# Mutating a minibinder against a bacterial oxidoreductase

A tryptophan in a loop marks this site on a bacterial oxidoreductase, the target of a 65-residue minibinder.

Target sequence: MKPLNIGLIGYGFMGRTHTNGYRQAPRFFDLEYHPVLKAVCARNEEKAKAFAEQQGYESVETDWRKLLERDDIDAVDVCTPNNLHKEISIAAAEAGKMVLCEKPLAMNTAEGIEMCEAVEKAGVRNMVWYNYRRVPAVTLAKQLIDEGRLGKIFHYRANFLQDWTINADVPQGGAATWRLDAEAAGSGVTGDLLAHCIDTALWLNGSIQDVSAVTETFVKERVHSETGEKTPVKIDDACAFHCHFGNGSLGLFESTRYARGHKALYTLEINGENGSLRWDLHDLHRLEFFDHNDDSIVRGWRSIHVSDGDQPYMANWWVPGLQIGYEHTFVHQVADFLKSLESDQPAAPTFRDALETQRVCDAVLDSAATRSWKDVK

Starting binder sequence: SDEDLVDFLKKLEKYYWSSNYSDPVYLIAAVYEKAEKYGGEEAKKFAREGEDYLERNYGIDFDDY

Predicted starting complex, target first:
């Protein structure tokens, strides 16, 4: 049993979620490396101490630079707003720490390249928290695709819908609403939500060659928390794009924070020569599968309840027929990362994998701004 | 006064919680951030208590790192 000392930077929703992953993974997965909740870092010392007590962190730091100086920290988990990902990750890599960074990787492709170069130069293991690859139903979809069950793929469709920003009184900026502030976030739904769709699509269906996109900002101005003044909103509220995949298939992607009634609806569908797959976040454990090779009298869409021990991850959980939740996807990602440390094969997605998602996001925004097709570079 | 500000902020908080709009958590979070930035000691206390509630129950992170 080998301890892996974790330094967490950030203690909000994602910090709690990642911490649960560190605690649960060695209890349910056979792992040589066991995470130790060594330190949590935040500038507010009182809140960091409260989080450390509740979550089981051994110590508190109030300066992430001091955290990186510690010889007893092996890996750093970056759960900050997007604009801090580059600086902290590069510093962590230069200090010889493994780096686990929240998505999206960076504010743009240029930052992502620097981050990739830093971790690769330092030779440190790294990953980005794209958790939807680790939904057992989505992992089963990957297996079916890799086995050739769909044949030649013609279409990939995905959307990610939310509704939390419709009230114009919600400010931009500030700690709670940094996702609406371009200086903190980089973009709106493209970087926050479509990045998930794009990451999954690149994993399931391969490279994206070019994109044609449209964006919209429905609430044109919001009060900025830092200045108190109503100023233009500089992020996208909605984005839709078409694309061509390298395998010849056609992609269609959509995200919005203005779909009243959808708190977080993520769906995807893939159509191939011999079959189709469909998945819905609100039916997390089910994969819909149409197999054209079934006998015609029973050929139809089947709903696979992904709970059996020979299905991805499910041998490590409950008995067949019982369910897991959203938080388990993070446990799976921690488990895969820790397992990869037992070999010379890193677990995807690494920073380099996430850079490809960033390249697509940048091409999407560029396409919308120029009203033209853009190559993914 | 600081006490008048706190009374106003409590009314605004109550209004947002009763709102028929989507997730009021972010509106209420904005109330607490304003109170912390612009308020006196009582308004800052109001903000700290509210932030603690949002952190415990909704996972909102108010740190600026």

The structures and binding effects below were predicted by a model, so experiments might tell a different story.

## 1. Position 55

Lysine in place of Glu55, in the binder's third helix, had a negative predicted effect. Neither this mutant nor the starting design could be placed reliably on the target, so contacts offered no explanation. The starting design remained the running best.

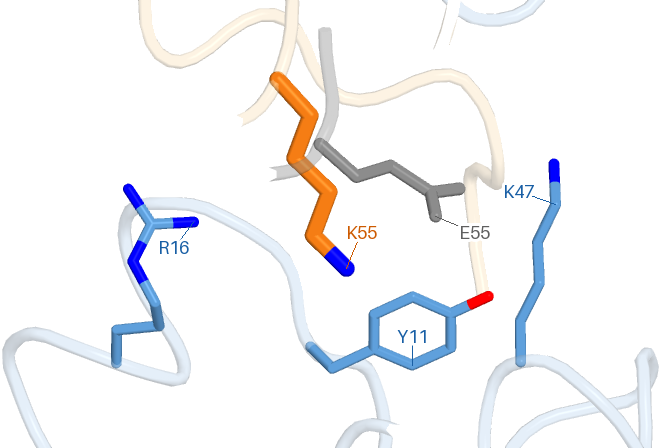
Lysine (orange, new) in place of Glu55 (gray, old), with target Tyr11, Arg16 and Lys47 (blue). The close-ups each come from a single predicted structure, whose polar contacts are dashed; the text goes by what most predictions agree on, which may be fewer bonds.

## 2. Positions 17, 24, 25 and 27

With leucine in place of Trp17, serine in place of Pro24, leucine in place of Val25 and valine in place of Leu27, the mutant was expected to be a stronger binder. It became the running best.

A defined binding position emerged, with Val27 in the second helix resting against target Asn167, Asp169 and Val170. The other three made no lasting target contact. Removing proline might have affected that helix, but no single mutation could be credited.

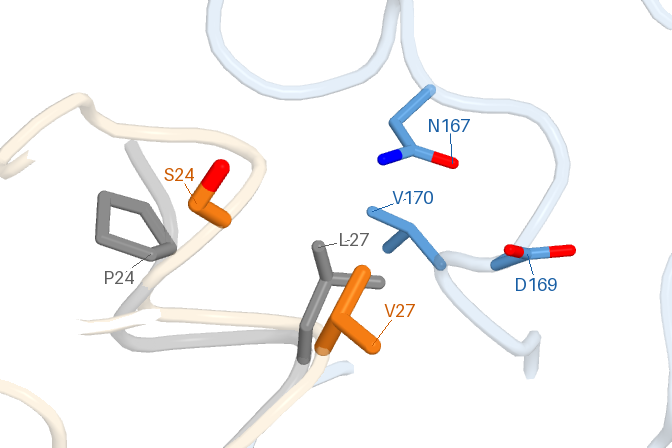
Valine in place of Leu27 and serine in place of Pro24, with target Asn167, Asp169 and Val170.

## 3. Position 26

Isoleucine in place of Tyr26 left predicted binding about the same and was not kept. From the second helix, tyrosine had packed against target Trp164, Val170, Ala176 and Thr177, and isoleucine reached all but Ala176. Contacts also shifted elsewhere, but this largely nonpolar patch seemed to accept a hydrophobic side chain without a ring.

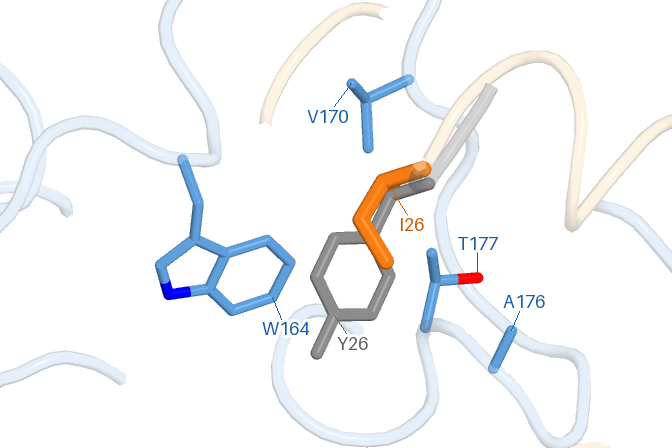
Isoleucine in place of Tyr26, with target Trp164, Val170, Ala176 and Thr177.

## 4. Positions 26 and 33

Glutamate in place of Tyr26 and lysine in place of Glu33 had a strongly negative predicted effect, and both were dropped. Glu33 had hydrogen-bonded to the backbone of target Ala175 and Ala176, whereas the mutant had no dependable placement. Lysine cannot accept hydrogen bonds as a carboxylate does, and Glu26 would bring charge to a nonpolar patch, so either could have contributed.

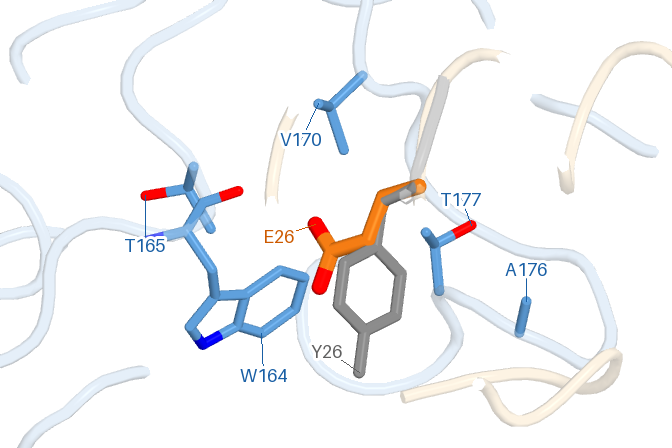
Glutamate in place of Tyr26, overlaid on the earlier pose, with target Trp164, Val170 and Ala176.

## 5. Position 64

Glutamate in place of Asp64, in the binder's tail, was expected to give a stronger binder and was carried forward. Aspartate had made only a backbone hydrogen bond with target Arg43. Glu64 instead bonded backbone to backbone with target Tyr11, hydrogen-bonded to and lay against target Trp178, and formed a salt bridge with target Arg179. Its extra methylene probably supplied the reach, although binder Glu55 lost a salt bridge to target Lys47.

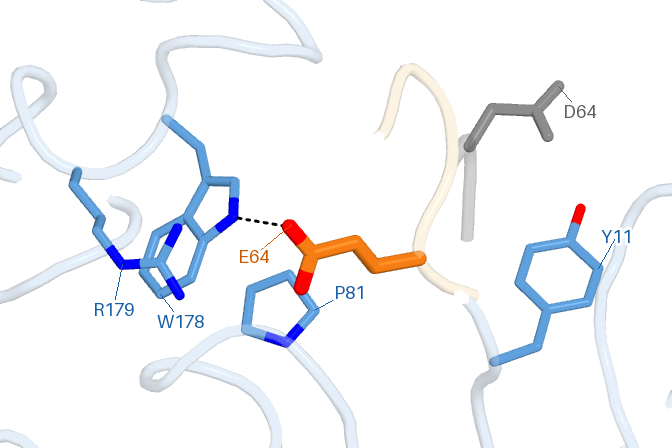
Glutamate in place of Asp64, the old binder overlaid on the new pose, with target Tyr11, Trp178 and Arg179.

## 6. Position 23

For histidine in place of Asp23, the predicted effect was sharply negative, and the running best stood. Early in the second helix, aspartate had touched target Trp164, hydrogen-bonded to the backbone of target Asn167 and formed a salt bridge with target Arg260. The mutant could not be positioned with confidence, plausibly because the bulkier, mostly neutral histidine could not replace that charge pair.

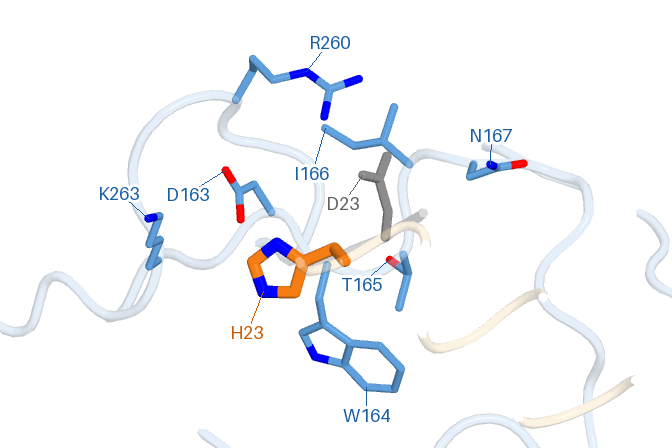
Histidine in place of Asp23, with target Trp164, Asn167 and Arg260.

## 7. Positions 19 and 28

Glutamine in place of Ser19 and leucine in place of Ile28 had a positive predicted effect and joined the running best. Neither position held a target contact before or after, leaving the gain unexplained. Both new residues generally favor helices more than the old ones, so they may have steadied the first two helices.

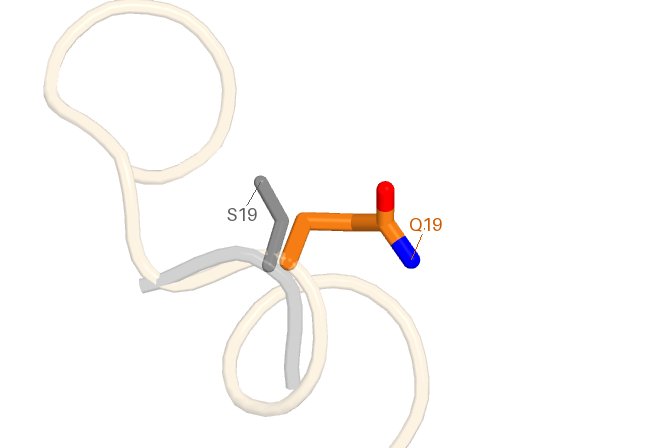
Glutamine in place of Ser19, with no target residue near enough to draw.

## 8. Positions 30 and 55

The mutant with glycine in place of Ala30 and phenylalanine in place of Glu55 was expected to bind more strongly and became the running best. Glu55 had only grazed target Arg16, while the new ring lay against target Gly12, Phe13 and Arg16. Glycine gave up most of alanine's contact with target Pro171. Because the mutations came together, the added packing could not be assumed to explain the gain.

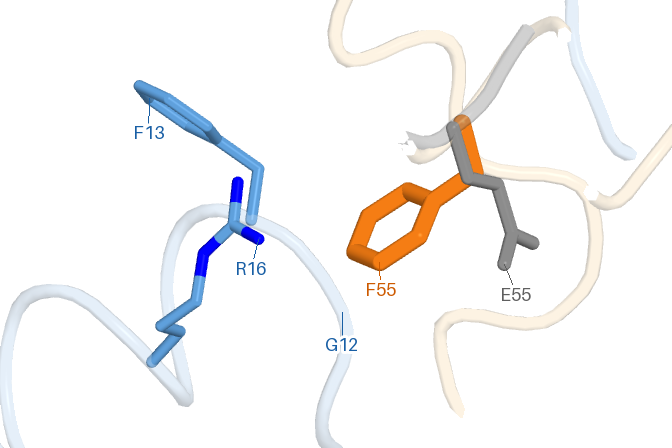
Phenylalanine in place of Glu55, with target Gly12, Phe13 and Arg16.

## 9. Positions 21, 37, 55 and 65

This mutant combined phenylalanine in place of Tyr21, arginine in place of Lys37, and tryptophan in place of both Phe55 and Tyr65. It was expected to be a weaker binder and was set aside.

Tyr21, in a binder loop, had hydrogen-bonded to target Asp163 and the backbone of target Gly261; phenylalanine, lacking the hydroxyl, held no contact. Arg37 lost lysine's salt bridge to target Glu226. Trp55 kept the same partners, while Trp65 gave up target Cys41 and Trp64 and gained target Pro81. Lost polar bonds were a plausible cause, though no mutation was isolated.

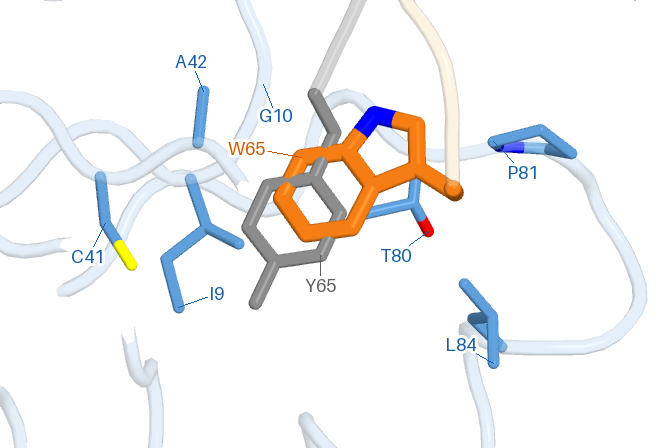
Tryptophan in place of Tyr65, the old binder overlaid on the new pose, with target Ile9, Cys41, Pro81 and Leu84.

## 10. Positions 25, 27, 55 and 61

Tyrosine in place of Leu25, leucine in place of Val27, glutamate in place of Phe55 and serine in place of Asp61 had a large negative predicted effect. None was retained.

Asp61 had hydrogen-bonded to the backbone of target Phe13, Val27 and Phe55 had supplied packing, and Leu25 had no regular partner. With no reliable model of the mutant complex, the loss could not be apportioned.

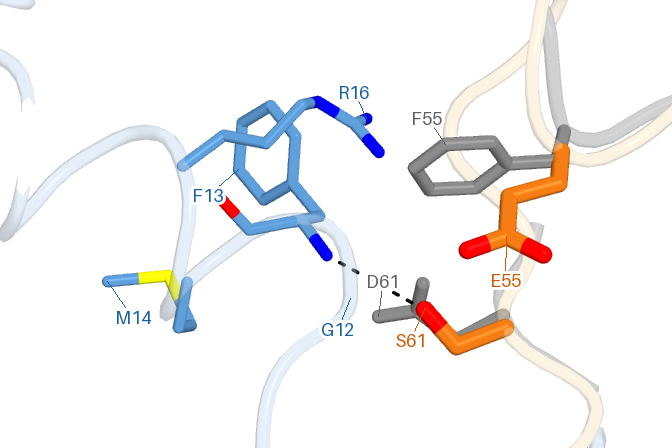
Serine in place of Asp61 and glutamate in place of Phe55, with target Gly12, Phe13 and Arg16.

## 11. Positions 21, 61, 62 and 63

With arginine in place of Tyr21, glutamate in place of Asp61, tyrosine in place of Phe62 and arginine in place of Asp63, a much weaker binder was expected. The running best was unchanged.

Arg21 lost tyrosine's hydrogen bonds and sat near target Arg260. Arg63 found new contacts, but forfeited aspartate's salt bridge to target Lys47 and approached target Arg179. Glu61 and Tyr62 kept their predecessors' partners and added others, so repulsion between positive charges seemed the likelier cause.

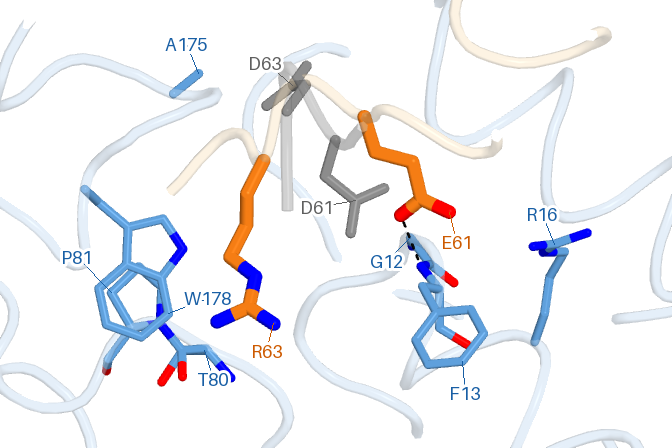
Arginine in place of Asp63 and glutamate in place of Asp61, with target Phe13, Arg16, Trp178 and Arg179.

## 12. Positions 38 and 55

Asparagine in place of Tyr38 and valine in place of Phe55 had a roughly neutral predicted effect and were not adopted. Tyr38 had merely brushed target Glu226, and neither replacement engaged the target. Either the packing of Phe55 was dispensable, or a new salt bridge from binder Asp61 to target Arg16 compensated.

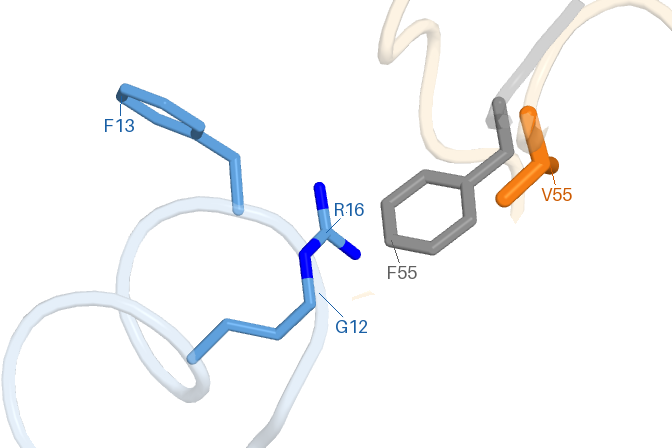
Valine in place of Phe55, with target Gly12, Phe13 and Arg16.

## 13. Positions 21 and 26

Phenylalanine in place of Tyr21 and glutamate in place of Tyr26 were expected to make a far weaker binder, and were discarded. Tyr21 had supplied hydrogen bonds and Tyr26 nonpolar packing; the mutant found no convincing position. Mutant 9 had stayed docked with Phe21, while neither Glu26 mutant did, which implicated the glutamate without isolating it.

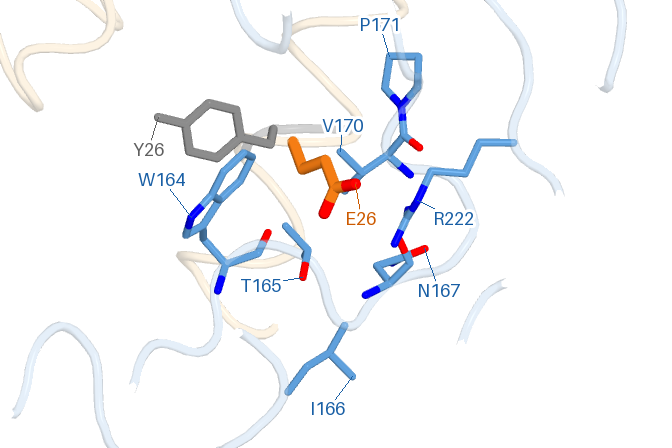
Glutamate in place of Tyr26, overlaid on the earlier pose, with target Trp164, Asn167 and Val170.

## What the predictions favored

Mutant 8 was best overall and was expected to be a far stronger binder than the start. It carried the mutations of mutants 2, 5 and 7 along with its own.

Final binder sequence: SDEDLVDFLKKLEKYYLSQNYSDSLYVLAGVYEKAEKYGGEEAKKFAREGEDYLFRNYGIDFDEY

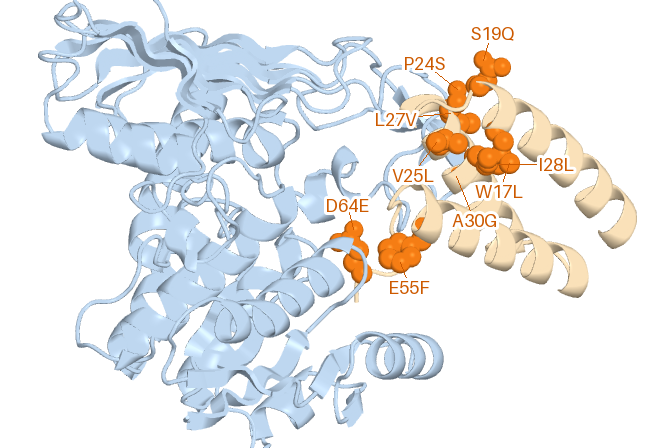
The final complex, with the target pale blue, the binder pale orange and side chains that differ from the start as orange spheres.

In and just before the binder's second helix, the predictions favored a hydrogen-bonding Tyr21, an acidic Asp23 facing target Arg260, and tyrosine or isoleucine at position 26 against target Trp164. Nonpolar Val27, acidic Glu33 and basic Lys37 extended this surface, though none was tested alone.

In the tail, they favored Glu64 over aspartate, alongside acidic Asp61 and Asp63, with Tyr65 nestled among target Ile9, Cys41, Trp64 and Leu84. Binder position 55 appeared to accept phenylalanine or valine. The predictions argued against histidine at 23 and, from combined mutations, against glutamate at 26 and positive charge near target Arg179 or Arg260.